Designing a nanobody against the kinase BtrW

The nanobody covers a mostly helical surface of BtrW, a serine/threonine-protein kinase from Ruminococcus, where hydrophobic side chains lie beside negatively charged glutamates. Every structure and outcome here is a model's prediction, plausible but untested by experiment.

Target sequence: MPIVCVDAVKENLPNVIEFATKTLGENADGKLIFELELICEEVFVNICNYAYGENVGKAEIEVSKLSDSIVIKFIDSGKKFNPLEIAEPNIHAPLEERSIGGLGIFMTKKLSDALSYERSNGKNIFTITKNF

Starting nanobody: ELQLVESGGGLVQAGGSLTVSCAASGFSIDTLFMGWSRQAPGKERELVAGIFGSGWPFYADTVKGRFTISRDNAKNTLYLQMNSLKPEDTAMYYCARLARYYGGDVGYDFYWGQGTQVTVSG

Co-folded model of the target and the binder:
């Protein structure tokens, strides 16, 4: 399984994105690439902001390409945090409501065909599956 | 109040270059994804270039290597430099801001400006 390990700092987002999108190959649809990049930004930046408090820790990104899908695992050794436990927004909220930074996990849920969270051996493992 | 104001469109010969700009107000452009979409007559709107809050650029395959996105955070302005223009690049170009989708499901959509016309004659 291809895997990369980086310091969980926002400056490494380009490396994470390049690693994940490289696996899609030359014929990947531009919308798929954009949506994958958006997912990577949200998930990786959350690790950077929340997993290690004031300290710098590591993030591991594991990417698998299947015939019809890509599977990405985001792995950190920070404090336990399941982003799927965040309450979904009220669907009747005003249309003018702004979601700066708040497009996060809810957008990731909409853009992914499957996602899951596991806490195992002191690690958070967040897995997304994107069909193509 | 949130505003996106595009400018810099015009008529240009094939092979030429043009820069369009988007002045934003009501929010800081470096806190979220900003981009450019285009729509040609009879075609669906297409996101062609963008820049994430982190600074990471996005380009559609149809414009890679020819278009360059950039931003000036002090002026709160987004730029799209378009080189080696082709007649197929003729479209209304819209500045886009990533926004929360409303419609019963959580998702994404864009707030759009009024657009600036780019016409490439061959």
């Amino acid at each position: 399984m291809p895997i990369v390990c980086v310091d969980a700092v926002k400056e490494n987002l380009p490396n994470v994105i390049e690693f994940a999108t490289k696996t899609l190959g030359e014929n990947a649809d531009g919308k798929l690439i954009f949506e994958l990049e958006l997912i990577c930004e949200e998930v990786f930046v959350n690790i950077c902001n929340y997993a290690y408090g004031e300290n710098v820790g590591k993030a591991e990104i594991e990417v698998s390409k299947l015939s019809d899908s890509i599977v990405i695992k985001f792995i950190d050794s920070g404090k336990k945090f399941n982003p799927l436990e965040i309450a979904e927004p009220n669907i009747h909220a005003p249309l003018e409501e702004r979601s700066i930074g708040g497009l996060g996990i809810f957008m990731t849920k909409k853009l992914s065909d499957a996602l899951s969270y596991e806490r195992s051996n002191g690690k958070n493992i967040f897995t997304i599956t994107k069909n193509f | 109040e949130l505003q996106l104001v595009e400018s810099g469109g015009g008529l240009v010969q094939a092979g030429g270059s043009l820069t369009v700009s988007c002045a934003a107000s009501g929010f800081s452009i470096d806190t979220l994804f900003m981009g450019w979409s285009r729509q040609a007559p009879g075609k669906e709107r297409e996101l062609v270039a963008g820049i994430f809050g982190s600074g990471w650029p996005f380009y559609a395959d149809t414009v890679k290597g020819r278009f360059t996105i950039s931003r000036d955070n002090a002026k709160n302005t987004l730029y799209l430099q378009m080189n080696s223009l082709k007649p197929e690049d003729t479209a209304m170009y819209y500045c886009a801001r990533l926004a929360r989708y409303y419609g019963g499901d959580v998702g994404y959509d864009f707030y759009w400006g009024q657009g600036t016309q780019v016409t490439v004659s061959g």

Numbering runs sequentially along each chain, not by an antibody scheme. Residues are the binder's unless marked as the target's, and CDR1, CDR2 and CDR3 are its binding loops. Each trial is compared with the baseline, the best design so far.

Q: In trial 1, would the binder bind better or worse after W to M at position 56, F to I at 58, G to I at 104 and V to W at 106?

A: Worse, the model predicts, so the baseline stays. In CDR2, W56 rests on target P14 and I17, and F58 on target F34. In CDR3, G104 has no stable contact and V106 grazes target K110. The variant cannot be placed reliably. Losing two aromatic rings may matter, but no substitution is tested alone.

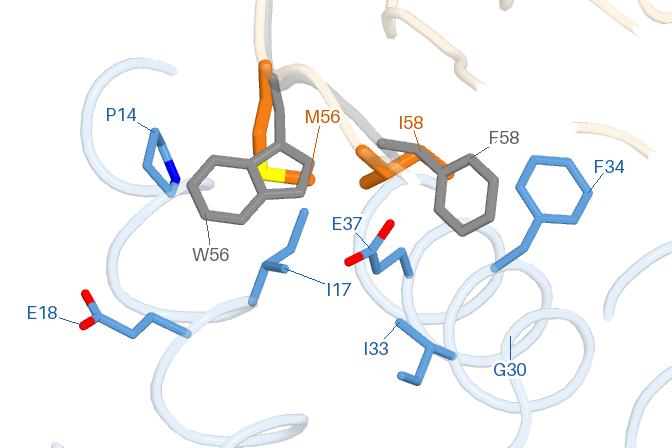
W to M at 56 and F to I at 58, overlaid on the baseline pose, with old side chains gray, new ones orange, and target residues including P14, I17 and F34 blue. Throughout, dashed lines are the polar contacts of just the one model drawn; the text counts only contacts that most of the models share.

Q: Trial 2 makes F to S at position 52, S to R at 54 and R to K at 97. Would I regret ordering it?

A: Probably; predicted binding gets worse, and the baseline stands. F52 in CDR2 lies against target F34, E37, L38 and E41, while S54 brushes target L13 and E41 and R97 has no steady partner. No dependable pose emerges, possibly because serine is too small to replace the ring.

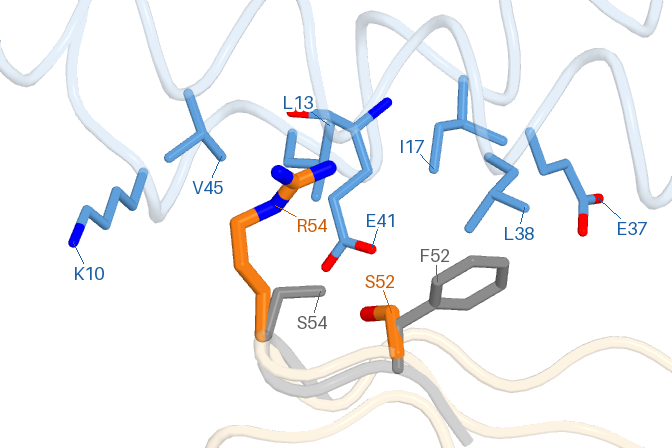
F to S at 52 and S to R at 54, overlaid on the baseline pose near target L13, E37, L38 and E41.

Q: In trial 3, what does L to F at position 32 do to binding?

A: It weakens predicted binding and is dropped. L32 in CDR1 has no lasting contact with the target, and the variant's placement is uncertain, so the contacts do not explain the loss.

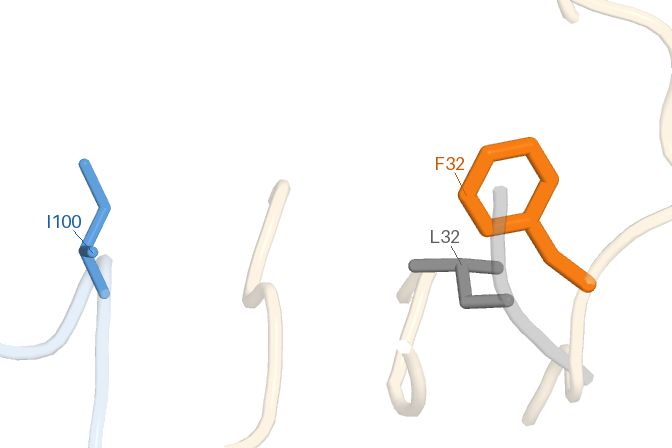
L to F at 32, with target I100.

Q: True or false: in trial 4, R to M at position 100 would cost the binder some binding.

A: True, the model predicts a loss, and arginine stays. R100 in CDR3 leans on target L103. Methionine keeps a long chain and removes the charge, but without a reliable pose the cause is unclear.

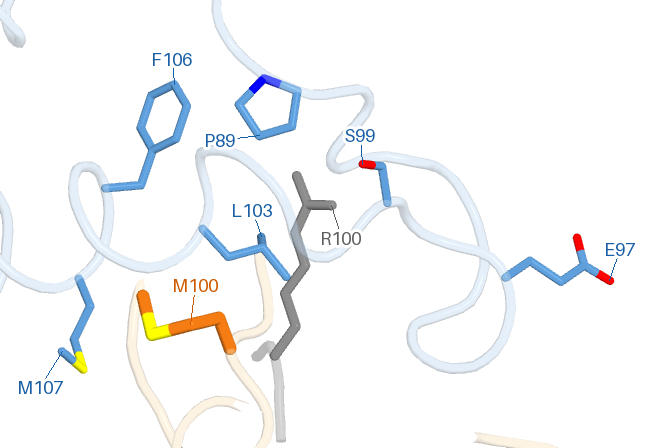
R to M at 100, near target L103, F106 and M107.

Q: In trial 5, would binding be better or worse after W to Y at position 56?

A: Better, by prediction, and this becomes the baseline. Tyrosine keeps tryptophan's contacts with target P14 and I17 and adds target E37. A ring with a polar tip plausibly suits this border between hydrophobic and acidic surface.

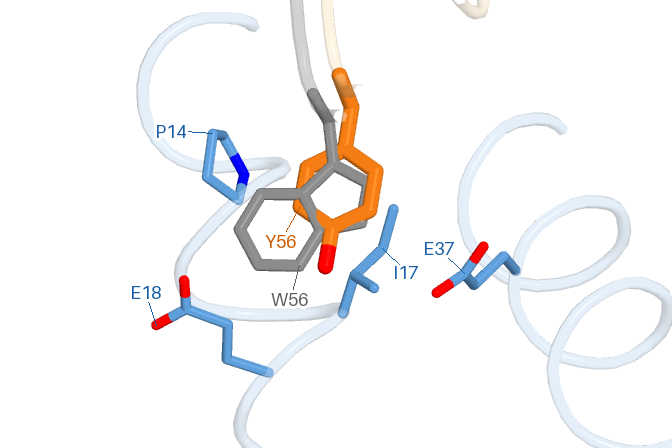
W to Y at 56, near target P14, I17 and E37.

Q: Would I regret ordering trial 6, with G to S at position 53, Y to I at 56, F to Y at 58 and Y to M at 102?

A: Probably; predicted binding is far worse, so none is kept. In the baseline, the G53 backbone hydrogen-bonds to target E41, Y56 and F58 cover target P14, I17, F34 and E37, and Y102 in CDR3 meets target I91 and F106. The variant finds no convincing pose, perhaps for want of the rings at 56 and 102.

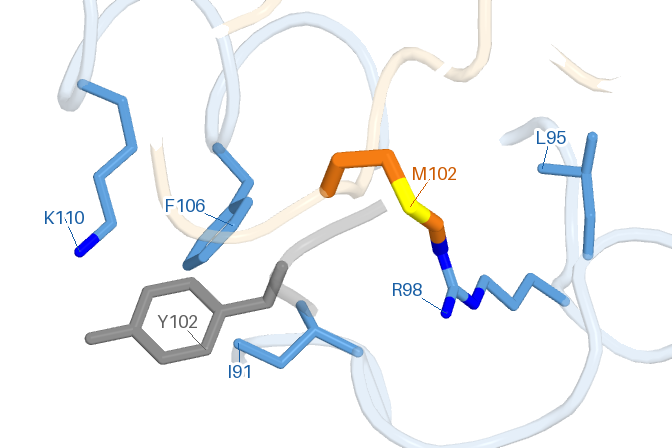
Y to M at 102, near target I91, L95 and F106.

Q: In trial 7, what do F to R at position 58, A to D at 99 and R to P at 100 do to binding?

A: They strengthen predicted binding, and all enter the baseline. R58 retains the contact with target F34 and adds a salt bridge to target E37. P100 adds target F106 to the L103 and M107 that arginine touches, while D99 loses alanine's faint contact with target L95. The pose shifts, bringing S54 against target E41 and Y56 against target L13. Charge pairing and hydrophobic packing may both help, but their shares cannot be separated.

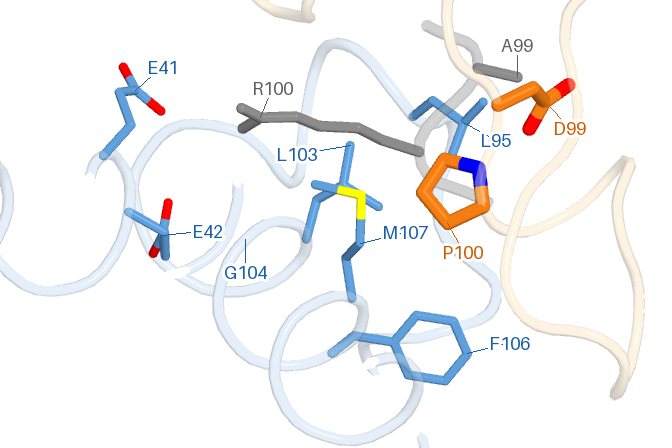
R to P at 100 and A to D at 99, near target L95, L103, F106 and M107.

Q: True or false: trial 8, with S to V at position 54, L to I at 98 and Y to K at 108, would cost binding.

A: True; the predicted loss is large, and the baseline holds. S54 hydrogen-bonds to target E41 through both backbone and side chain. In CDR3, L98 touches target F34, L38 and M107, and Y108 sits against target F34 and L111 while hydrogen-bonding to target E35. The variant has no trustworthy pose. Valine's lack of a hydroxyl and lysine's lack of a ring are possible causes.

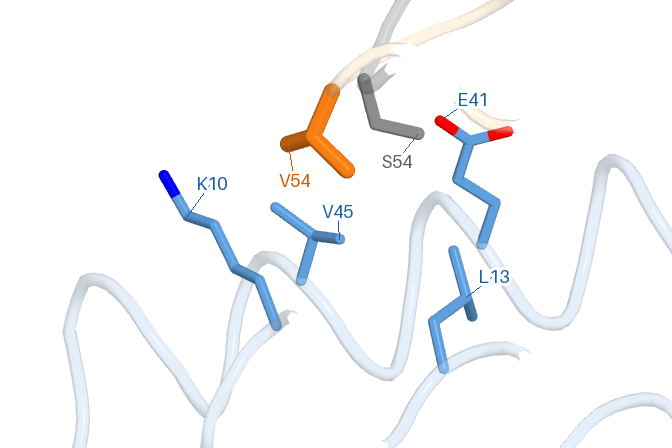
S to V at 54, near target L13, E41 and V45.

Q: In trial 9, would binding be better or worse after M to T at position 34, Y to G at 101 and G to P at 107?

A: Neither; it is predicted to be similar, so the baseline stays. Position 34 in CDR1 has no steady contact either way. Glycine gives up Y101's packing against target I91, L95, R98, L103 and F106. Meanwhile P107 settles on target K110 and L111, and Y102 reaches target R98, which may compensate.

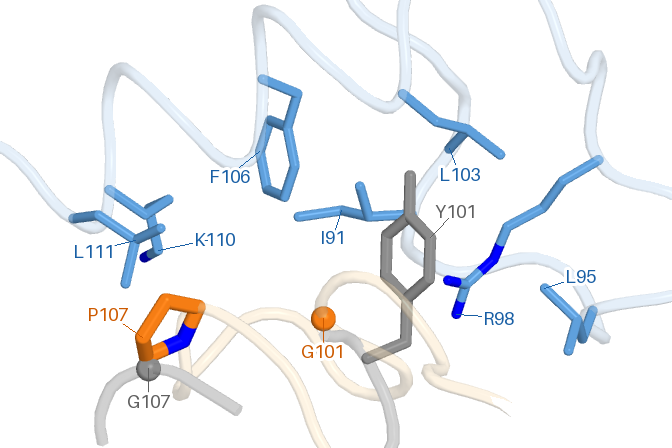
Y to G at 101 and G to P at 107, near target I91, F106, K110 and L111.

Q: Is trial 10, with L to I at position 32, Y to M at 101 and Y to K at 108, something I'd regret ordering?

A: Not really; predicted binding is about the same, and the baseline is unchanged. I32 loses leucine's contact with target L103. M101 keeps target I91 and F106 and adds a backbone hydrogen bond to target K110. K108 has no stable partner, but the pose shifts and Y102 takes over target E35 and L111, apparently standing in for the lost tyrosine.

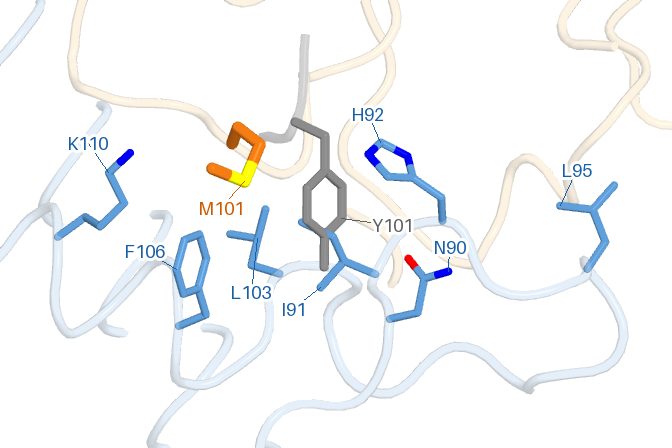
Y to M at 101, near target I91, F106 and K110.

Q: In trial 11, what do S to G at position 28, D to S at 99 and P to N at 100 do to binding?

A: They weaken it in the model and are discarded. Positions 28 and 99 make little or no contact before or after. N100 touches target R98 and L103 but lacks proline's contacts with target F106 and M107, and L98 leaves target F34 and L38. Polar asparagine may suit this hydrophobic patch less well.

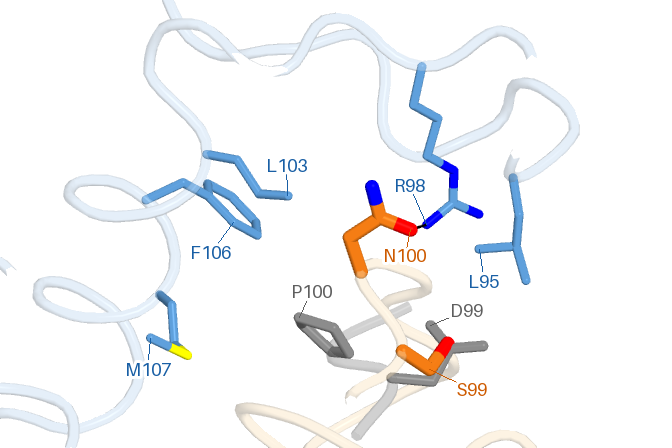
P to N at 100 and D to S at 99, near target R98, L103, F106 and M107.

Q: True or false: in trial 12, G to P at position 53 and Y to G at 101 would cost binding.

A: False; predicted binding improves, and both join the baseline. P53 presses on target E41, which glycine only grazes, while G101 makes just faint contacts in place of tyrosine's broad ones. Elsewhere, R97 gains a salt bridge to target E96 and Y102 a hydrogen bond to the backbone of target A93, though S54, Y56 and Y108 each lose some packing. G101 also appears in the neutral trial 9, so the gain may depend on proline or on the pairing.

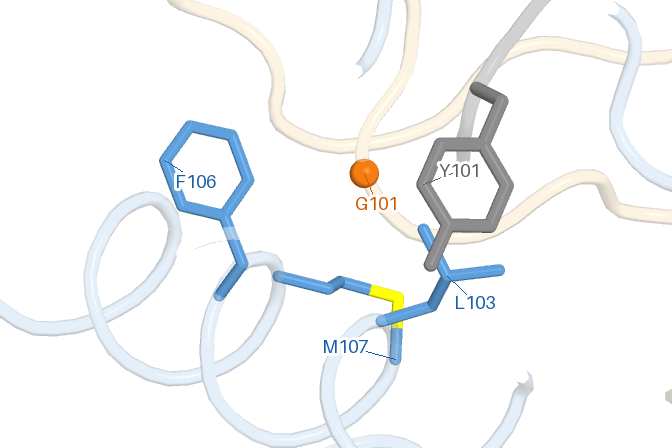
Y to G at 101, with the earlier binder overlaid on the new pose, near target L103, F106 and M107.

Q: In trial 13, would binding be better or worse after S to D at position 54, G to Y at 104, D to A at 105 and Y to A at 108?

A: Far worse, according to the model, and none is carried forward. S54 hydrogen-bonds to target E41, Y108 covers target F34, L38, M107 and L111, and G104 and D105 only skim target K110. The variant cannot be placed with confidence. Aspartate may repel target E41, and alanine probably leaves hydrophobic surface uncovered.

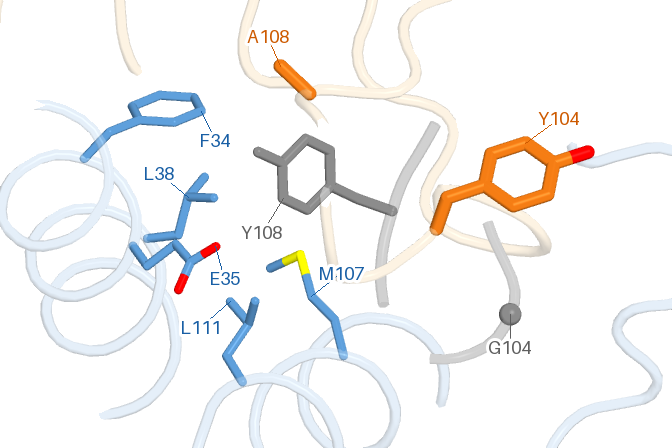
Y to A at 108 and G to Y at 104, overlaid on the baseline pose near target F34, E35, M107 and L111.

Q: Would I regret ordering trial 14, with T to S at position 31, F to V at 33, P to L at 57 and G to P at 107?

A: No, it improves predicted binding and becomes the baseline. In CDR1, S31 now grazes target I100, and V33 trades the ring's packing on target F34 for a light touch on target L38. L57 and P107 have no steady contacts. The benefit may be indirect: F52 gains target F34, S54 packs against target E41, and Y56 hydrogen-bonds to target E37. Some contacts disappear, including R97's salt bridge.

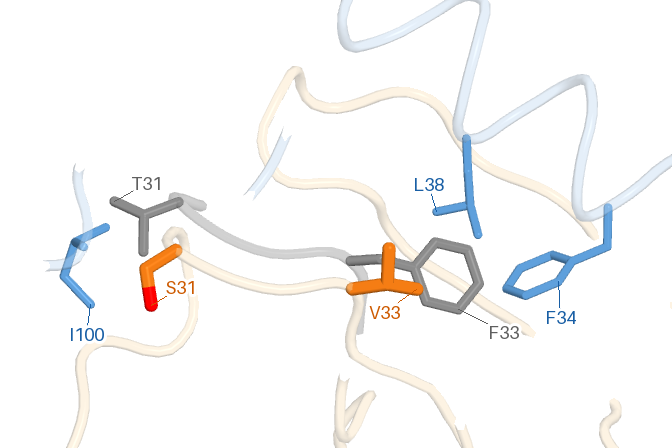
F to V at 33 and T to S at 31, with target F34, L38 and I100.

Q: In trial 15, what do F to L at position 52, P to Y at 100 and Y to L at 108 do to binding?

A: They weaken predicted binding greatly, so the baseline remains. L52 loses target F34 and E37, and L108 loses target K31, F34 and E35. Y100 keeps proline's packing partners and hydrogen-bonds to target R98, L103 and G104 instead of K110. The new bonds apparently cannot offset taking two rings away from target F34.

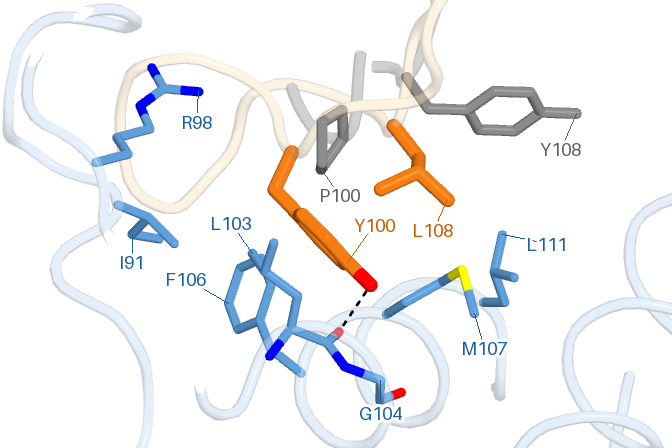
P to Y at 100 and Y to L at 108, near target R98, L103, M107 and L111.

Q: True or false: in trial 16, F to H at position 52 and S to E at 54 would cost binding.

A: True; the model predicts a large loss, and neither is kept. F52 spans target F34, E37, L38 and E41, and S54 hydrogen-bonds to that same E41. No reliable pose is found. Histidine may be too polar here, and glutamate would put like charges side by side.

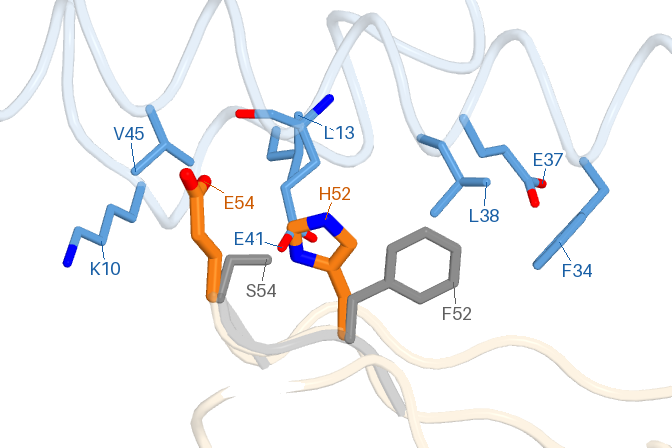
F to H at 52 and S to E at 54, overlaid on the baseline pose near target F34, E37, L38 and E41.

The best design comes from trial 14 and also carries the substitutions of trials 5, 7 and 12. It is predicted to bind far better than the start, with a confidently modelled interface.

Final nanobody: ELQLVESGGGLVQAGGSLTVSCAASGFSIDSLVMGWSRQAPGKERELVAGIFPSGYLRYADTVKGRFTISRDNAKNTLYLQMNSLKPEDTAMYYCARLDPGYGGDVPYDFYWGQGTQVTVSG

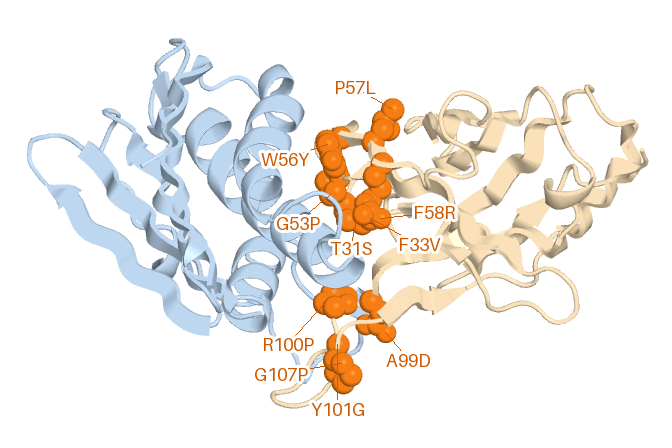
The final complex, with the target pale blue, the binder pale orange and side chains that differ from the start as orange spheres.

The predictions favor aromatic rings around target F34, supplied by F52, Y108 and F110. Along the target's glutamates they favor hydrogen-bond donors and positive charge: S54 at target E41, Y56 and R58 at target E37, and Y108 at target E35. Only the tyrosine at 56 shows its benefit as a lone substitution. Over the hydrophobic patch around target L103 and F106, they favor a compact proline at 100 and a tyrosine at 102, while position 101 needs no large side chain.

They disfavor designs that replace F52, put acidic or bulkier residues at 54, or remove the ring at 108 without another taking its place, though each of these warnings rests on substitutions made in combination.